The starting design is a nanobody modelled against a DUF4878 domain-containing protein from Prevotellaceae, with all three CDR loops on the target. Every structure and outcome here is a computed prediction, untested by experiment.

Target: MRKLLYFPVLILALACTSAPDAGELAAVAAKGCYDLLIEGKYDDYVAGRYTPDSIPDSYREQLVTNAKMFAGQQQDEHRGIKEVRIVNAKADTARHTAQVFLVFSYGDSTSEEVMVPMVEHRGVWKMK

Starting nanobody: QVQLVETGGGLVQPGGSLRLSCTASGFTFRFYYMNWVRQAPGKGLEWLSSISPTGAFITYADSVKGRFTISRDNAKNTLYLQMNSLQPDDTAVYFCAREDNLYYDISFDYWGQGTQVTVSS

Predicted complex (target, then binder):
């Protein structure tokens, strides 16, 4: 019992004190955003984009409209994005940027490697 | 070597339309934000529009919003600008510009030579 309690605390301490690879954090964030897009959760998808701290509601609604239009275009051209997979990521921690490489698997049985530029703002990775 | 070549400029009457193309080579076009920028005679550079690598994020300057449409065809390495309702003050040299994705702030590292658009009756 005591040995098991110490082991979980040590794992949590290592997780809390370890800096995960910035590229891995950025890649998880980028994939998560496109998973939301696939699910049709456009407001949540747009929340994953870097914007100034305060933006008008009309600008945020434009971003959501653009996300819906993008999803519609992918549906028309490729029968939609059906799966997103992480390939790689290259972080520049000094610049607070990363290049995340994903594969979109399309409903027409084709796929495409894409690159999502990411920025880290206040400890959160956002799409540029 | 990176190359951007604009085409499709010309003379058009007020209210008319033009479609500009920018053909890219020497880099992985689908990985870059691409931009349109113009320079009117005797004026500075005016940024017009930006499109993300996938096309998921598109922005426009207020001066062209609703009249101009940016698009890209990554299979053809080509950037487009559809310009409608053109007016004489749209007369300019139009450039496509590649955004450097390694910077937090927006930075353009390569430019085409530009294509002239002239709007006059």
């Amino acid at each position: 019992m005591r040995k098991l309690l110490y082991f979980p605390v040590l794992i949590l301490a290592l997780a809390c004190t370890s800096a995960p690879d910035a590229g891995e954090l950025a890649a998880v964030a980028a994939k998560g955003c496109y998973d939301l897009l696939i699910e049709g959760k456009y407001d949540d998808y747009v929340a994953g984009r870097y914007t100034p701290d305060s933006i008008p509601d009309s600008y945020r609604e434009q971003l959501v409209t653009n996300a819906k239009m993008f999803a519609g275009q992918q549906q028309d051209e490729h029968r939609g994005i059906k799966e997103v997979r992480i390939v790689n990521a290259k972080a520049d921690t000094a610049r607070h940027t990363a290049q995340v490489f994903l594969v979109f698997s399309y409903g027409d049985s084709t796929s495409e490697e894409v690159m999502v530029p990411m920025v880290e703002h206040r400890g959160v990775w956002k799409m540029k | 070597q990176v190359q951007l070549v604009e085409t499709g400029g010309g003379l058009v009457q007020p209210g008319g339309s033009l479609r500009l193309s920018c053909t890219a080579s020497g880099f992985t076009f689908r990985f870059y934000y691409m931009n349109w920028v113009r320079q009117a005679p005797g004026k500075g550079l005016e940024w017009l529009s930006s499109i993300s690598p996938t096309g998921a994020f598109i922005t426009y300057a207020d001066s062209v919003k609703g009249r101009f449409t940016i698009s890209r065809d990554n299979a053809k390495n080509t950037l487009y600008l559809q310009m409608n309702s053109l007016q004489p003050d749209d007369t300019a040299v139009y450039f496509c510009a590649r955004e450097d994705n390694l910077y937090y702030d927006i930075s353009f590292d390569y430019w085409g030579q530009g294509t002239q658009v002239t709007v006059s009756s």

Numbering is sequential along each chain, not an antibody scheme. In CDR1, F31 lies on the target's strands, while Y33 reaches target P117 and K128. CDR2 meets helical residues, including target Y45 and F70. CDR3 runs past target R95 and V119, and its E99 forms a salt bridge with target K128. Each variant is built on the best design so far, the incumbent.

## Positions 102 and 104

Q: What follows from L to S at position 102 with Y to D at position 104, both in CDR3?

A: The variant is predicted to bind worse. L102 rests on target Q99 and makes a backbone hydrogen bond to T97; Y104 lies against target Y50, H96 and V119 and hydrogen-bonds to H121. Their smaller, polar replacements only graze the target, suggesting that lost packing is the cost.

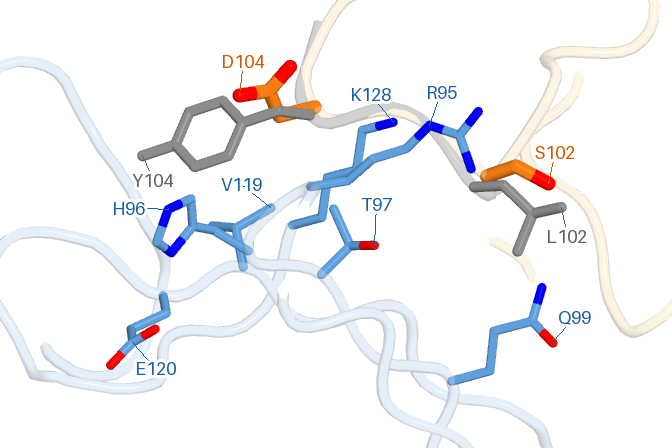
L to S at position 102 and Y to D at position 104 near target T97 and V119, with old side chains gray, new ones orange and target residues blue. In every panel, a dashed line is a polar contact in that particular model; the discussion ignores those that don't recur across predictions.

## Position 33

Q: What does Y to W at position 33 do in CDR1?

A: The predicted effect is negative. Tryptophan touches target R49 and K128, but gives up tyrosine's contact with P117 and its hydrogen bond to the K128 backbone. The larger ring, lacking a hydroxyl, may fit less well.

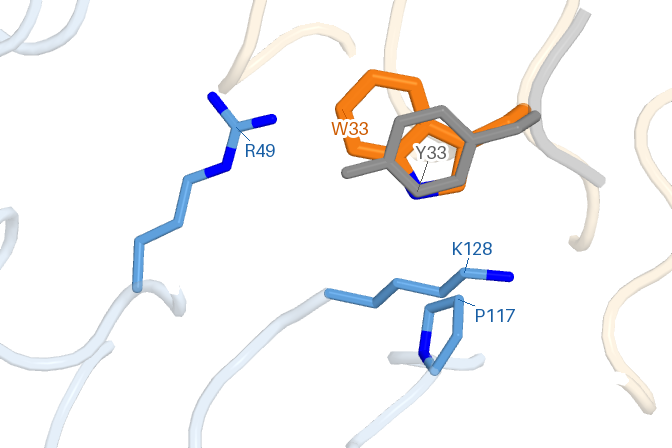
Y to W at position 33, with target R49, P117 and K128.

## Position 103

Q: How does Y to F at position 103 fare in CDR3?

A: It scores about level with the incumbent, which stays. Either ring leans on target R95, and the hydrogen bond to target K128 comes from the binder's backbone, so the hydroxyl seems dispensable.

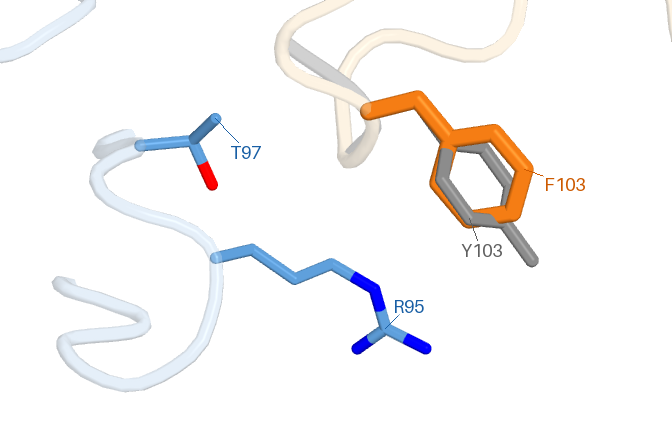
Y to F at position 103, beside target R95 and T97.

## Positions 56 and 57

Q: What about A to V at position 56 with F to R at position 57, in CDR2?

A: The predicted loss is large. In the incumbent, A56 touches target F70, and F57 nestles against target Y45, R49 and M127. The variant cannot be placed reliably, so it offers no contacts to explain the result or separate the changes.

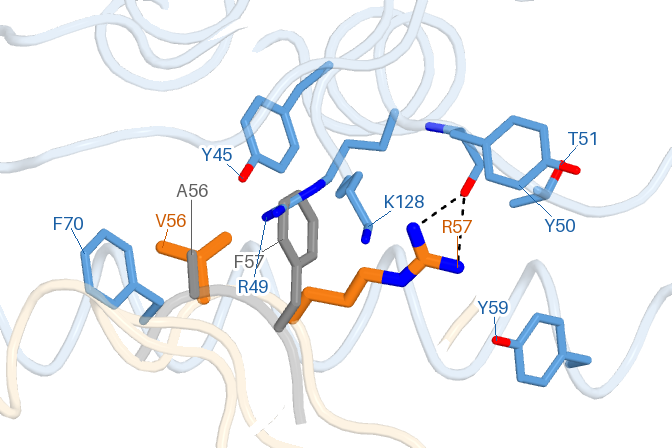
A to V at position 56 and F to R at position 57, with target Y45, R49 and F70.

## Position 104

Q: What does Y to D at position 104 do alone?

A: It scores below the incumbent. Aspartate merely brushes the target, losing the ring's packing on Y50, H96 and V119 and the bond to H121. This change needs no help from serine at 102 to produce a predicted loss.

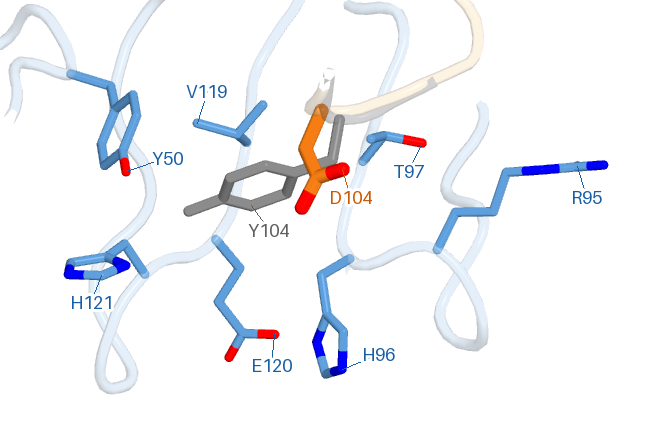
Y to D at position 104, among target Y50, H96, V119 and H121.

## Positions 53 and 57

Q: How does CDR2 take P to A at position 53 with F to M at position 57?

A: The pair is predicted to be harmful. Alanine loses proline's contact with target P117. Methionine keeps target R49 and reaches L63, but leaves Y45 and M127. CDR3 also loses contacts with target T97 and Y50, so the disturbance appears to spread.

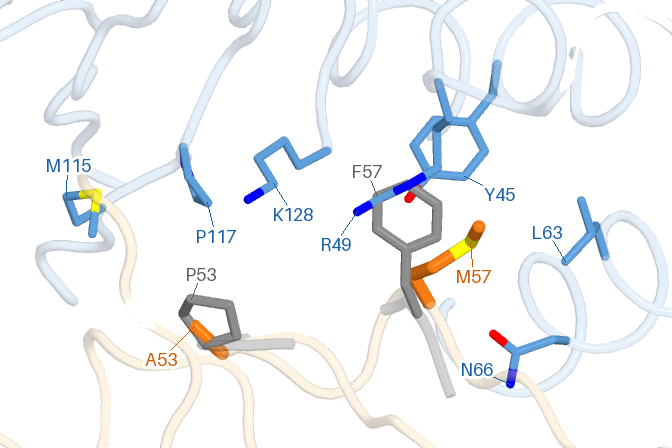
P to A at position 53 and F to M at position 57, near target Y45, R49, L63 and P117.

## Positions 33 and 102

Q: What comes of Y to R at position 33 with L to Y at position 102?

A: This variant is predicted to bind far worse. The original residues touch target P117 and K128 from CDR1, and T97 and Q99 from CDR3. The new complex is too uncertain to interpret, and neither change can be singled out.

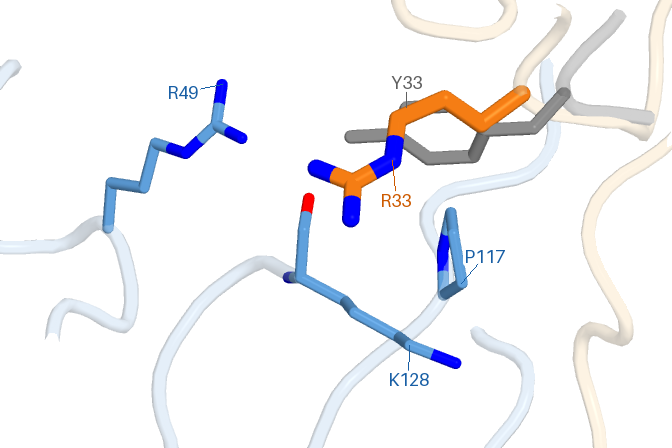
Y to R at position 33, with target R49, P117 and K128.

## Position 104

Q: What happens with Y to F at position 104?

A: It brings a predicted gain and becomes the incumbent. Phenylalanine keeps target Y50 and V119, drops H96, and packs against H121 instead of hydrogen-bonding to it. Taken with the aspartate result, this suggests that the site values a hydrophobic ring over a polar group.

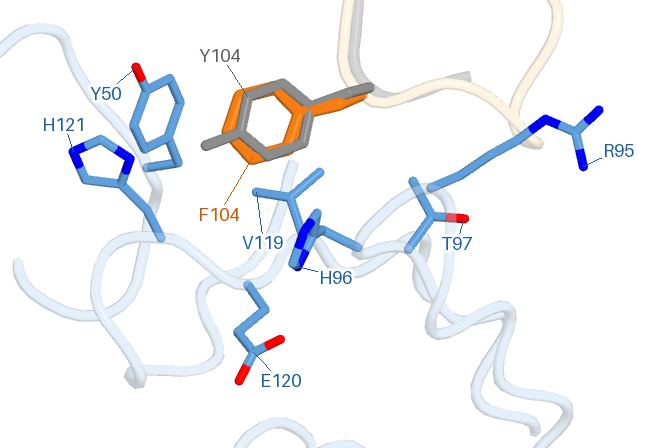
Y to F at position 104, among target Y50, V119 and H121.

## Position 31

Q: How does F to I at position 31 fare in CDR1?

A: It scores far below the incumbent. Phenylalanine spans target F101, V114 and M115, whereas isoleucine reaches only M115. Both are hydrophobic, but a short branched chain apparently cannot cover these strands as a flat ring does.

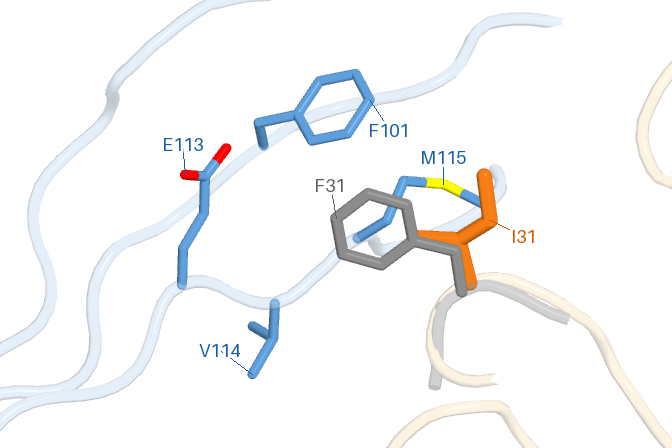
F to I at position 31, with target F101, V114 and M115.

## Position 54

Q: What does T to W at position 54 do in CDR2?

A: The variant is predicted to bind worse. Tryptophan retains target F70 and V114, adds target Y34, I81, F104 and Y106, and hydrogen-bonds to E112. These richer contacts do not explain the loss, though accommodating such bulk may carry a cost.

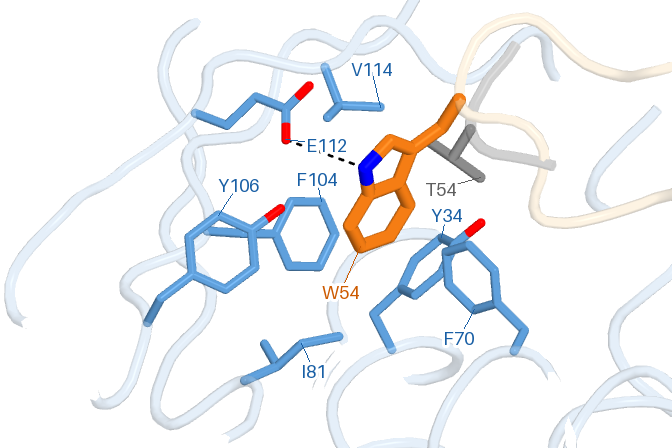
T to W at position 54, among target Y34, F70, E112 and V114.

## Position 99

Q: What follows from E to D at position 99, in CDR3?

A: The predicted effect is strongly negative. Both acids form the salt bridge with target K128, so the contacts leave this unexplained. Perhaps aspartate, one carbon shorter, reaches the lysine only with strain.

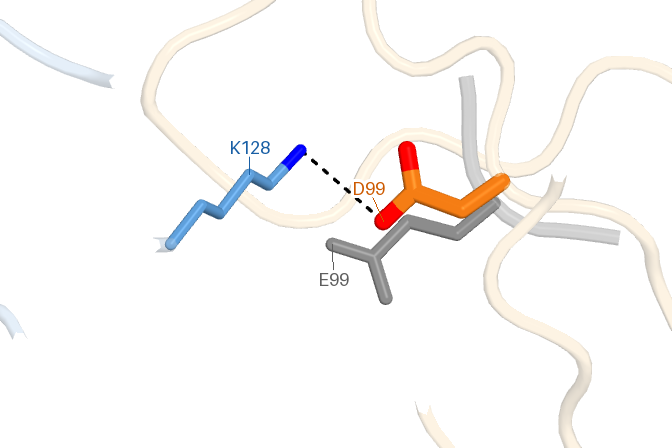
E to D at position 99, beside target K128.

## Position 54

Q: What about T to V at position 54?

A: The change is predicted to be helpful and is carried forward. Valine has a methyl where threonine has a hydroxyl, and touches the same target F70 and V114; binder F31 also regains target E113. A compact nonpolar residue plausibly suits this hydrophobic patch better than polar threonine or bulky tryptophan.

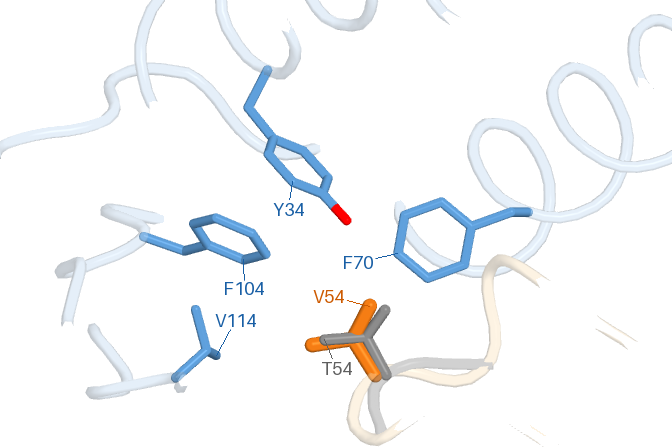
T to V at position 54, with target F70 and V114.

## Position 57

Q: How does CDR2 take F to Y at position 57?

A: A large predicted loss results. Like methionine earlier, tyrosine touches target R49 and L63 but leaves Y45 and M127. The added hydroxyl may keep the ring from settling into its former place.

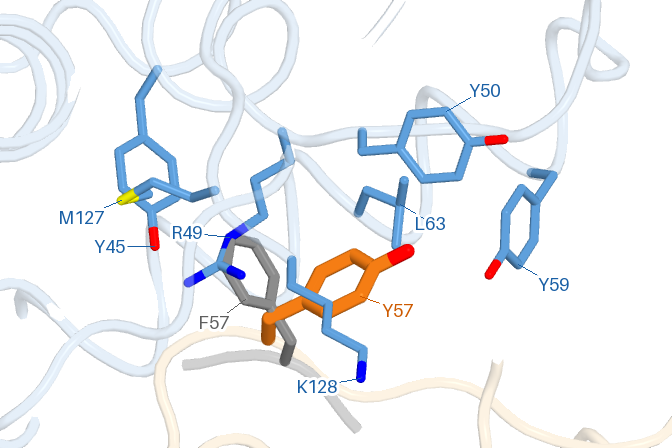
F to Y at position 57, near target Y45, R49, L63 and M127.

## Positions 33 and 54

Q: What comes of Y to A at position 33 with V to T at position 54?

A: The variant scores far below the incumbent. Alanine makes no lasting contact where tyrosine holds target P117 and K128. Threonine still meets target F70 and V114, but undoes an earlier gain. That reversal probably explains part of the loss, and the missing ring the rest.

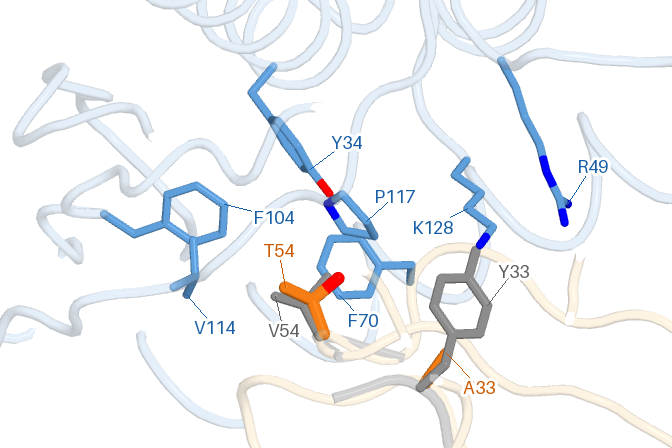
Y to A at position 33 and V to T at position 54, with target F70, V114, P117 and K128.

## Position 57

Q: What does F to E at position 57 do?

A: It is predicted to be very harmful. Glutamate forms a salt bridge with target R49 and a hydrogen bond to Y45, yet these apparently cannot replace the ring's packing on Y45 and M127.

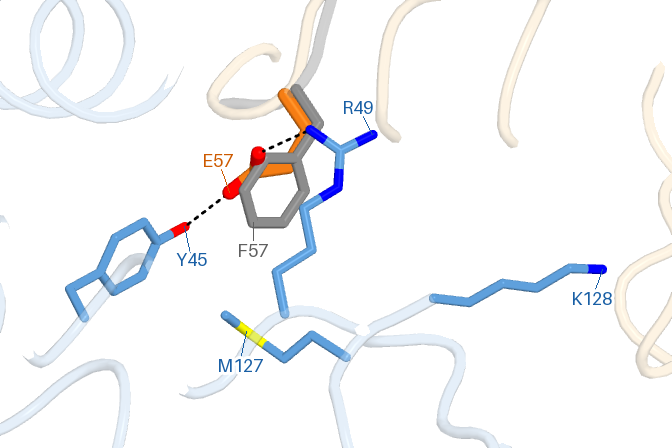
F to E at position 57, beside target Y45, R49 and M127.

## Positions 100 and 103

Q: How does CDR3 take D to E at position 100 with Y to D at position 103?

A: The variant is predicted to bind better and becomes the incumbent. Either acid at 100 only skims target K128. D103 trades ring packing on target R95 for a salt bridge and keeps its backbone bond to K128. Binder N101 and D105 gain hydrogen bonds to target Q99 and K128, respectively. The new charge pair is a plausible cause, but neither change is tested alone.

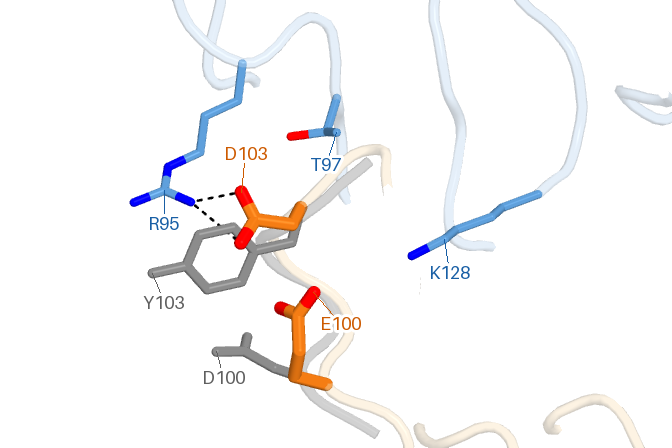
D to E at position 100 and Y to D at position 103, near target R95, T97 and K128.

## What the target favors

The best design overall is predicted to bind far better than the start, with a confidently modelled interface. It carries T to V at position 54, D to E at position 100, Y to D at position 103 and Y to F at position 104.

Final nanobody: QVQLVETGGGLVQPGGSLRLSCTASGFTFRFYYMNWVRQAPGKGLEWLSSISPVGAFITYADSVKGRFTISRDNAKNTLYLQMNSLQPDDTAVYFCAREENLDFDISFDYWGQGTQVTVSS

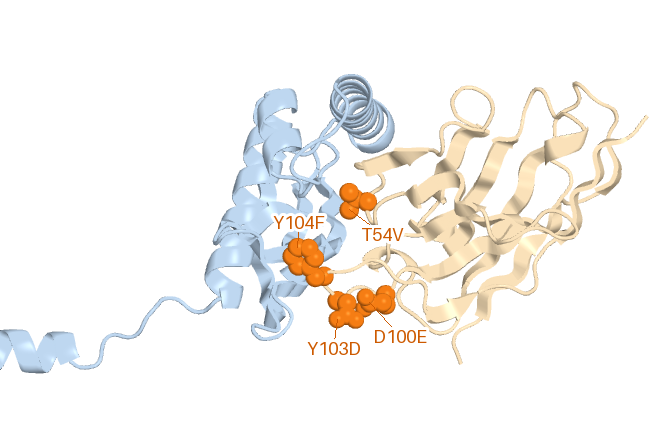
The final complex, with the target pale blue, the binder pale orange and side chains that differ from the start as orange spheres.

The predictions favor an interface carried by binder aromatics: F31 on the strands around target M115, Y33 against target P117 and K128, F57 against target Y45, R49 and M127, and F104 on target Y50 and V119. Binder position 54 does best with a compact hydrophobic side chain. Acids suit particular places: glutamate at 99 facing target K128 and, in combination with E100, aspartate at 103 facing target R95.

The predictions argue against acids at 57 or 104, isoleucine at 31, tryptophan at 33 or 54, a hydroxyl on the ring at 57, and a shorter acid at 99. At this site they favor a close match of size and shape over simply adding contacts.